# Editing a helical minibinder against a bacterial cyclase

The target was a bacterial cyclase, or possibly one domain of it.

Target sequence: MTTTLKIDIQVRDYDLWRHAFSQDQAGRAAHGMRRYRIFRPVDDDKRVLLDADFDESASAQGFLDVLRSKVWPDPEKAPAKIGQPTAVVARLVETHEY

Starting binder, 67 residues: MLSEEERKRRKRFAPIIHEDVKRGSKGARAILKWLLPKKYEKKAKELEKLAKESPEKVLEEAEKLLQ

In silico complex, binder last:
């Protein structure tokens, strides 16, 4: 069963956020992340949408807990963030291709 | 030598660094460490002081370090 952590974050600059993301401060693979996808809204260049897939909801929640407690509060680790990101842990229930 | 894209990125980052320094945020040092070659890490504190004065001074000094 695939569980997706969905994060919506406002950023001061995308490249700054992407560089911070590359540092992997929370340990993506160590927490069981299988893949991620990064989206940029077509009409808002200061917002990032991240979907990250895990095999279990506990793993996704554990990663989110580290982001909330160790990464997002620390301006040295998260210099691009504006305000409080929103996040939800969601179960994949359907997929389709045409 | 810096590419045109890298110069534009640094120009965008300078006011962000300036804002962080004015509000006492340690984010400014993190950004400066990313902009500078590792051998110039000690210069980040000096550039942080310049960032209180203006974004232009940060860009000017950083470019000297990359020449």
């Amino acid at each position: 069963m695939t569980t997706t952590l969905k994060i919506d974050i406002q950023v001061r600059d995308y490249d700054l956020w992407r560089h911070a993301f590359s540092q992997d401060q929370a340990g993506r693979a160590a927490h069981g992340m299988r893949r991620y996808r990064i989206f940029r809204p077509v009409d808002d260049d200061k917002r990032v949408l991240l979907d990250a897939d895990f095999d279990e909801s506990a793993s996704a929640q554990g990663f989110l807990d580290v982001l909330r407690s160790k990464v997002w509060p620390d301006p040295e680790k998260a210099p691009a963030k504006i305000g409080q990101p929103t996040a939800v842990v969601a179960r994949l229930v359907e997929t389709h291709e045409y | 030598m810096l590419s045109e894209e890298e110069r534009k990125r640094r120009k965008r980052f300078a006011p962000i660094i300036h804002e962080d320094v004015k509000r006492g945020s340690k984010g400014a040092r993190a950004i400066l460490k990313w902009l500078l070659p590792k051998k110039y890490e000690k210069k980040a504190k000096e550039l942080e002081k310049l960032a209180k004065e203006s974004p232009e001074k940060v860009l000017e000094e950083a470019e000297k370090l990359l020449q």

The site combined a hydrophobic and aromatic patch (Leu16, His19, Pro75 and Pro79) with charged residues (Arg12, Asp13, Asp15 and Glu76). The binder met it with its first two helices. All structures and outcomes here were predicted by computer, and none was tested experimentally.

## 1. P55A

Adding P55A made no real difference to predicted binding. Binder position 55, in helix 4, had no lasting contact with the target as either proline or alanine. The starting design was retained.

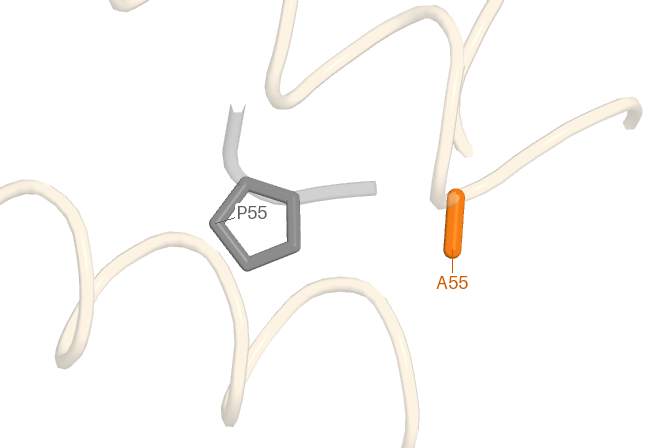
P55A, with the old binder laid onto the new pose, shows the old side chain in gray and the new in orange, with no target residue (otherwise blue) near enough to draw. The close-ups each come from a single predicted structure, whose polar contacts are dashed; a bond that most other predictions lack is treated as absent in the text.

## 2. L35F

L35F was predicted to give a far looser binder and was dropped. Binder Leu35, in helix 2, did not itself hold the target, yet with phenylalanine the binder could not be placed reliably. The larger ring may have disturbed neighboring interface residues.

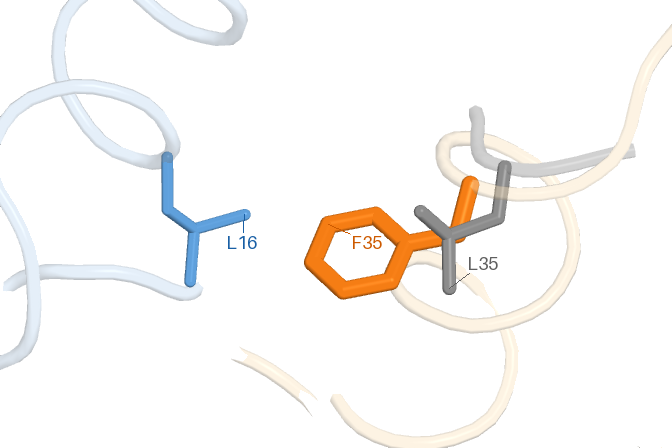
L35F is shown near target Leu16, with the variant laid onto the earlier pose.

## 3. I31V+W34L

Set against the best design so far, I31V+W34L was far inferior in predicted binding. In binder helix 2, Ile31 had rested against target Leu16 and Pro79, while Trp34 covered target Leu16 and His19 and hydrogen-bonded to the latter. Both replacements were smaller, and leucine's side chain cannot donate a hydrogen bond. The docking became uncertain, and neither edit could be blamed alone.

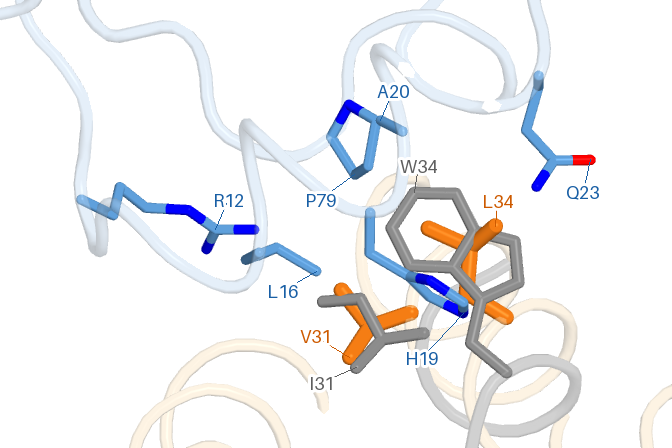
I31V+W34L is shown with target Arg12, Leu16, His19, Ala20, Gln23 and Pro79.

## 4. S25I+W34V

For S25I+W34V, the computed verdict was an impaired binder. Binder Ser25, in a loop, had only grazed target Pro75, so losing the broad ring of binder Trp34 seemed the likelier cause. Without a dependable model of the complex, that remained an inference.

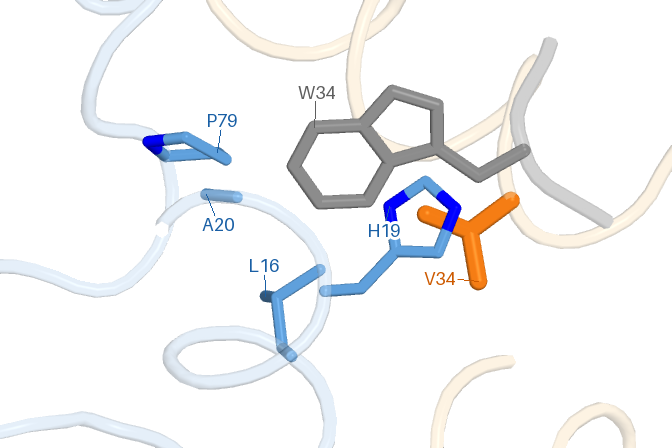
W34V is shown with target Leu16, His19, Ala20 and Pro79.

## 5. R12Y+I31L

With R12Y+I31L, predicted affinity fell sharply, and no convincing bound arrangement emerged. Binder Arg12, in helix 1, had formed salt bridges with target Asp13 and Asp15, which neutral tyrosine cannot do. Leucine kept the size of binder Ile31 but moved its branch point, possibly spoiling the fit too.

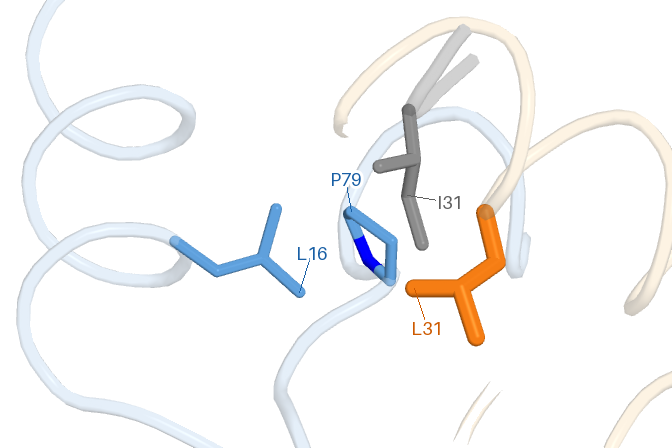
I31L is shown with target Leu16 and Pro79.

## 6. M1G

After M1G, modelled binding improved, and this variant became the best design so far. Neither methionine nor glycine at the binder's amino terminus engaged the target consistently, so the contacts did not explain the gain.

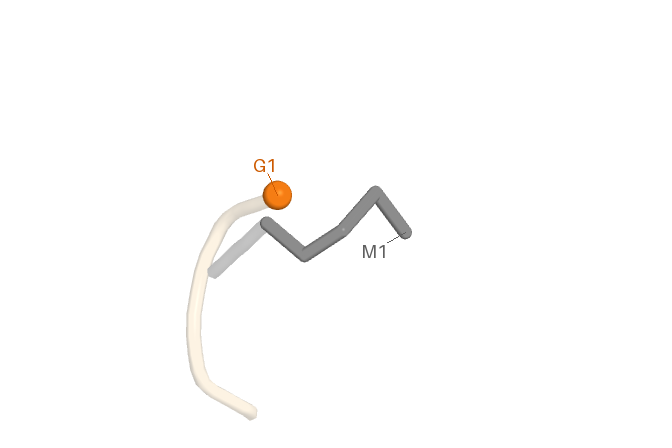
M1G is shown with no target residue in range.

## 7. S25N+K39D

Adding S25N+K39D made predicted binding much tighter, and both edits were carried forward. Binder Asn25 settled against target Pro75, which the shorter serine had only brushed. Binder loop position 39 reversed its charge but stayed off the target.

Elsewhere, binder Lys26 regained its original contact with target Glu76. Target Arg12 lost a backbone hydrogen bond with binder Ile16 and a salt bridge with binder Glu19, but also escaped the nearby positive charge of binder Arg23. The gain could not be assigned to either edit alone.

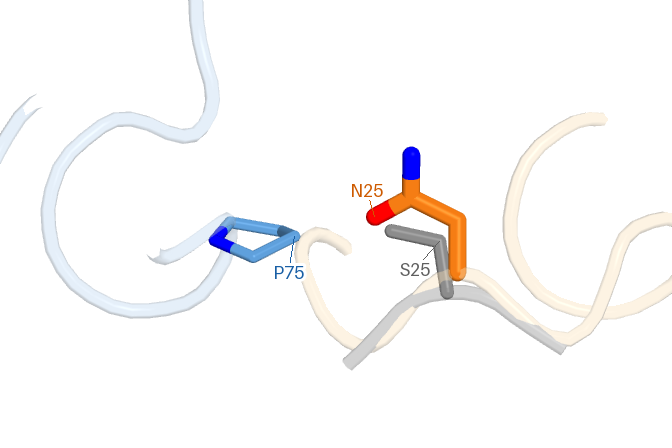
S25N is shown with target Pro75.

## 8. W34S

W34S was predicted to loosen binding greatly. Binder Trp34 had lain across target Asp15, Leu16 and His19, and with serine the binder's placement became unreliable. This single edit suggested that a small polar group could not replace the indole ring.

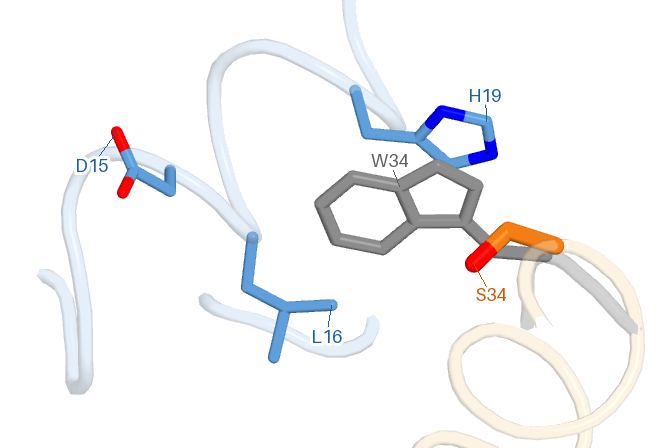
W34S is shown with target Asp15, Leu16 and His19, the variant laid onto the earlier pose.

## 9. W34H

Compared with the best design so far, W34H was far inferior in computed binding. Histidine is aromatic and can form hydrogen bonds, yet it gave no trustworthy complex. Binder position 34 probably also needed tryptophan's reach and surface area.

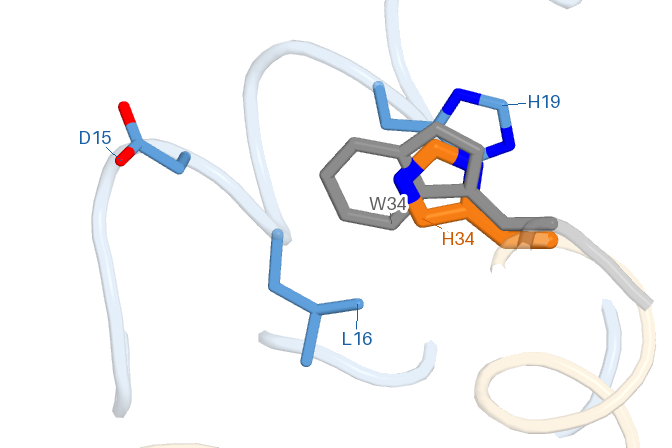
W34H is shown with target Asp15, Leu16 and His19.

## 10. R23A+Y40W

The predicted verdict on R23A+Y40W was an improved binder, and both edits were kept. Binder positions 23 (helix 1) and 40 (helix 3) made no persistent target contact before or after. Alanine may have favored the helix, or tryptophan the internal packing, but the contacts offered no explanation.

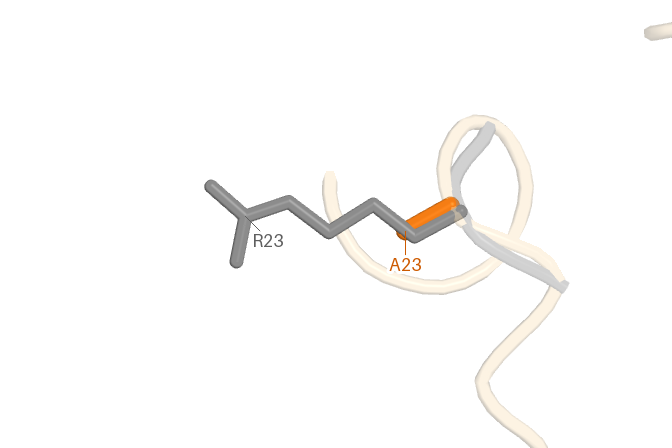
R23A is shown with no target residue nearby.

## 11. R12I+K33A

With R12I+K33A, expected affinity dropped steeply. Binder Arg12's salt bridges to target Asp13 and Asp15 gave way to a glancing contact with Asp13. In binder helix 2, alanine erased Lys33's bridge to target Glu76. Losing positive partners for these acids probably hurt, though each edit's share was unknown.

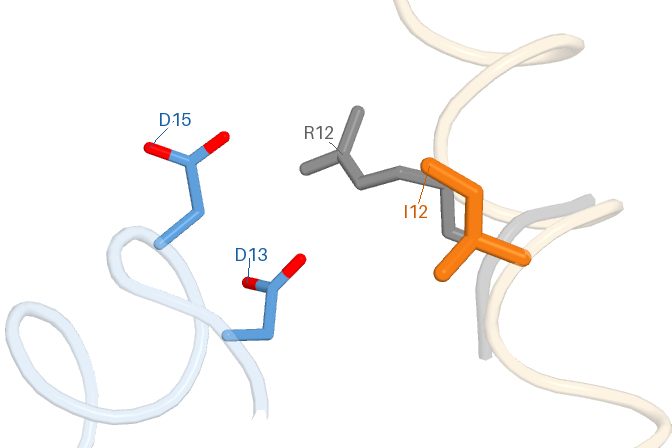
R12I is shown with target Asp13 and Asp15.

## 12. N25Y+W34H

After N25Y+W34H, modelled binding worsened greatly and the docking was unresolved. Binder Asn25 had by then been only lightly touching target Pro75. Because W34H had already been damaging alone, this variant said little about the tyrosine.

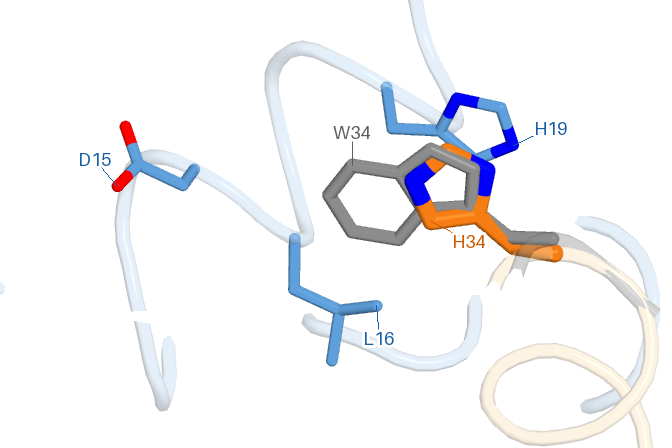
W34H is shown beside target Asp15, Leu16 and His19.

## 13. R12L+R29N

Adding R12L+R29N made predicted binding weaker. Leucine at binder position 12 lost the salt bridges to target Asp13 and Asp15. Binder Asn29, in helix 2, kept arginine's contact with target Glu76 and added a hydrogen bond, while binder Ile16 recovered its backbone hydrogen bond with target Arg12. These gains apparently did not repay the lost charge pairing.

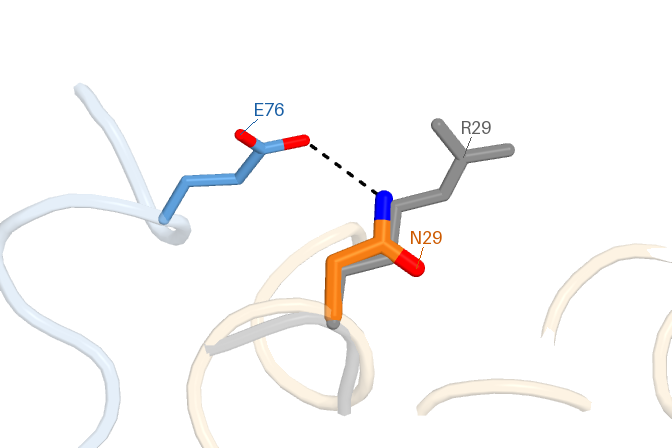
R29N is shown with target Glu76.

## 14. E63K

E63K left predicted binding neither tighter nor looser and was not kept. Binder position 63, in helix 4, stayed out of the interface with either charge.

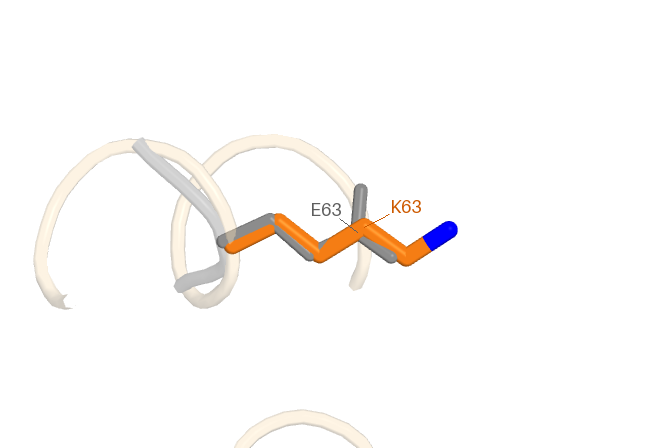
E63K is shown with no target residue in range.

## 15. W34A

Against the best design so far, W34A was far inferior in predicted binding. Binder Ala34 still touched target His19, but the hydrogen bond and the contacts with target Asp15 and Leu16 were gone. A methyl group seemingly covered too little of the patch.

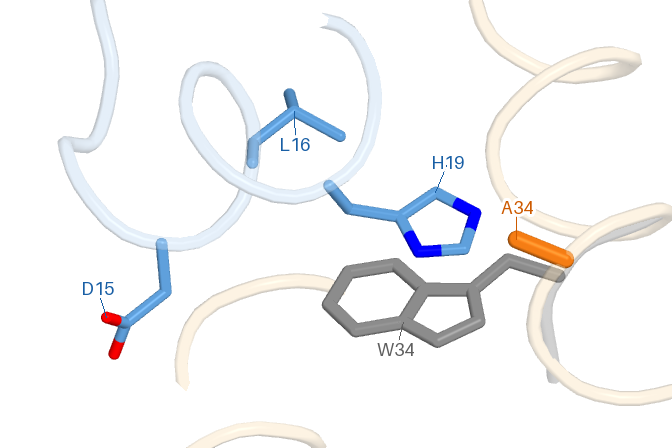
W34A is shown with target Asp15, Leu16 and His19.

## 16. I31F

For I31F, the computed verdict was a severely impaired binder. Both side chains at binder position 31 met target Leu16, so the contacts alone did not explain the loss. The rigid, bulkier ring may have fitted poorly despite being hydrophobic.

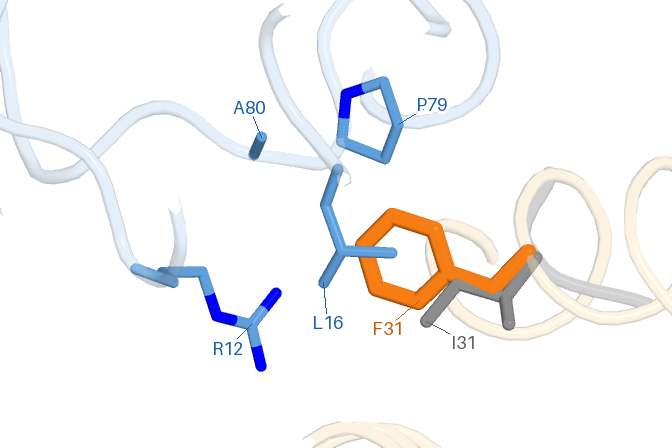
I31F is shown with target Arg12, Leu16, Pro79 and Ala80.

## 17. F13H+G27F

With F13H+G27F, predicted affinity was much lower, and the binder found no clear position. Binder Phe13, in helix 1, had leaned on target Asp13 and Leu16, while binder Gly27, in helix 2, skimmed target Pro75 and Pro79. A more polar ring at 13, crowding at 27, or both could have been responsible.

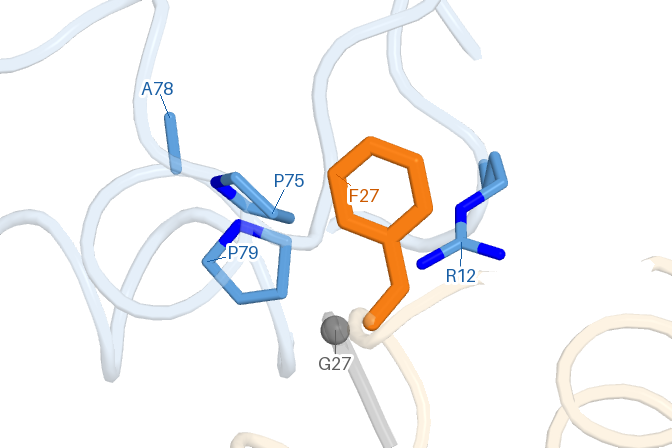
G27F is shown with target Arg12, Pro75, Ala78 and Pro79.

## 18. A28Y

After A28Y, modelled binding improved, and the edit was kept. Binder position 28, in helix 2, had no stable target contact in either form, so the effect was probably indirect. Binder Ile16 gained contact with target Leu16, and binder Arg29 formed a salt bridge with target Glu76, which binder Ala30 no longer touched.

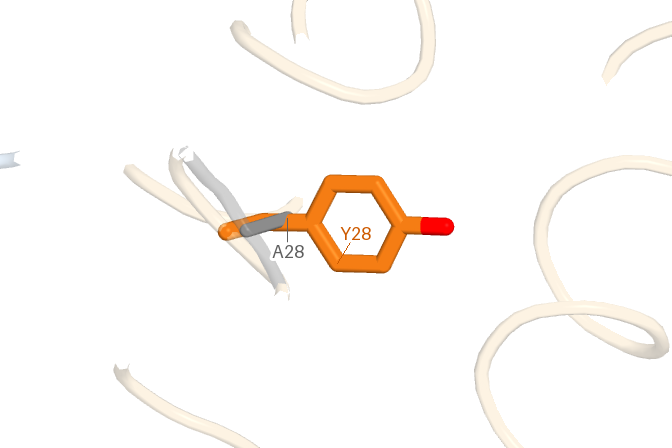
A28Y is shown with no target residue nearby.

## The final design and what the target wants

The best design overall carried M1G+R23A+S25N+A28Y+K39D+Y40W and was predicted, with a confidently modelled interface, to bind far better than the starting design.

Final sequence: GLSEEERKRRKRFAPIIHEDVKAGNKGYRAILKWLLPKDWEKKAKELEKLAKESPEKVLEEAEKLLQ

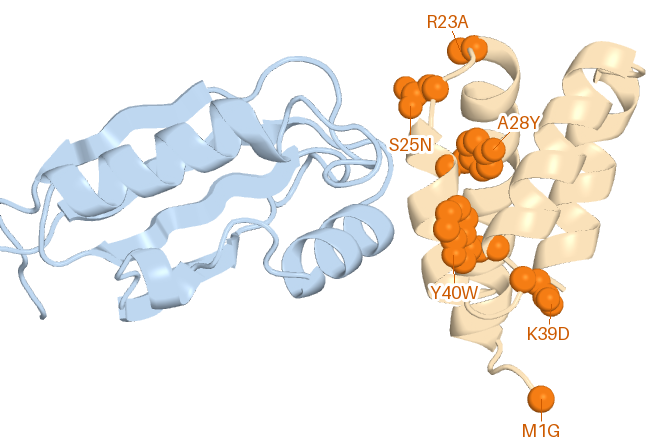
The final complex shows the target in pale blue and the binder in pale orange, with side chains that differ from the start as orange spheres.

The predictions favored a closely fitted hydrophobic center, with binder Phe13, Ile16, Ile31 and Trp34 gathered around target Leu16. The evidence was strongest for tryptophan at 34, which also hydrogen-bonded to target His19, and isoleucine was the preferred shape at 31.

Around that center, they favored complementary charges: binder Arg12 against target Asp13 and Asp15, and binder Arg29 and Lys33 against target Glu76, although none of these was edited alone. Binder Glu19 and Asp20, never edited, paired with target Arg12.

The predictions argued against shrinking binder Trp34, putting phenylalanine at 31 or 35, or removing the charge at 12. The gains came from edits at the rim or outside the interface that left the central side chains intact.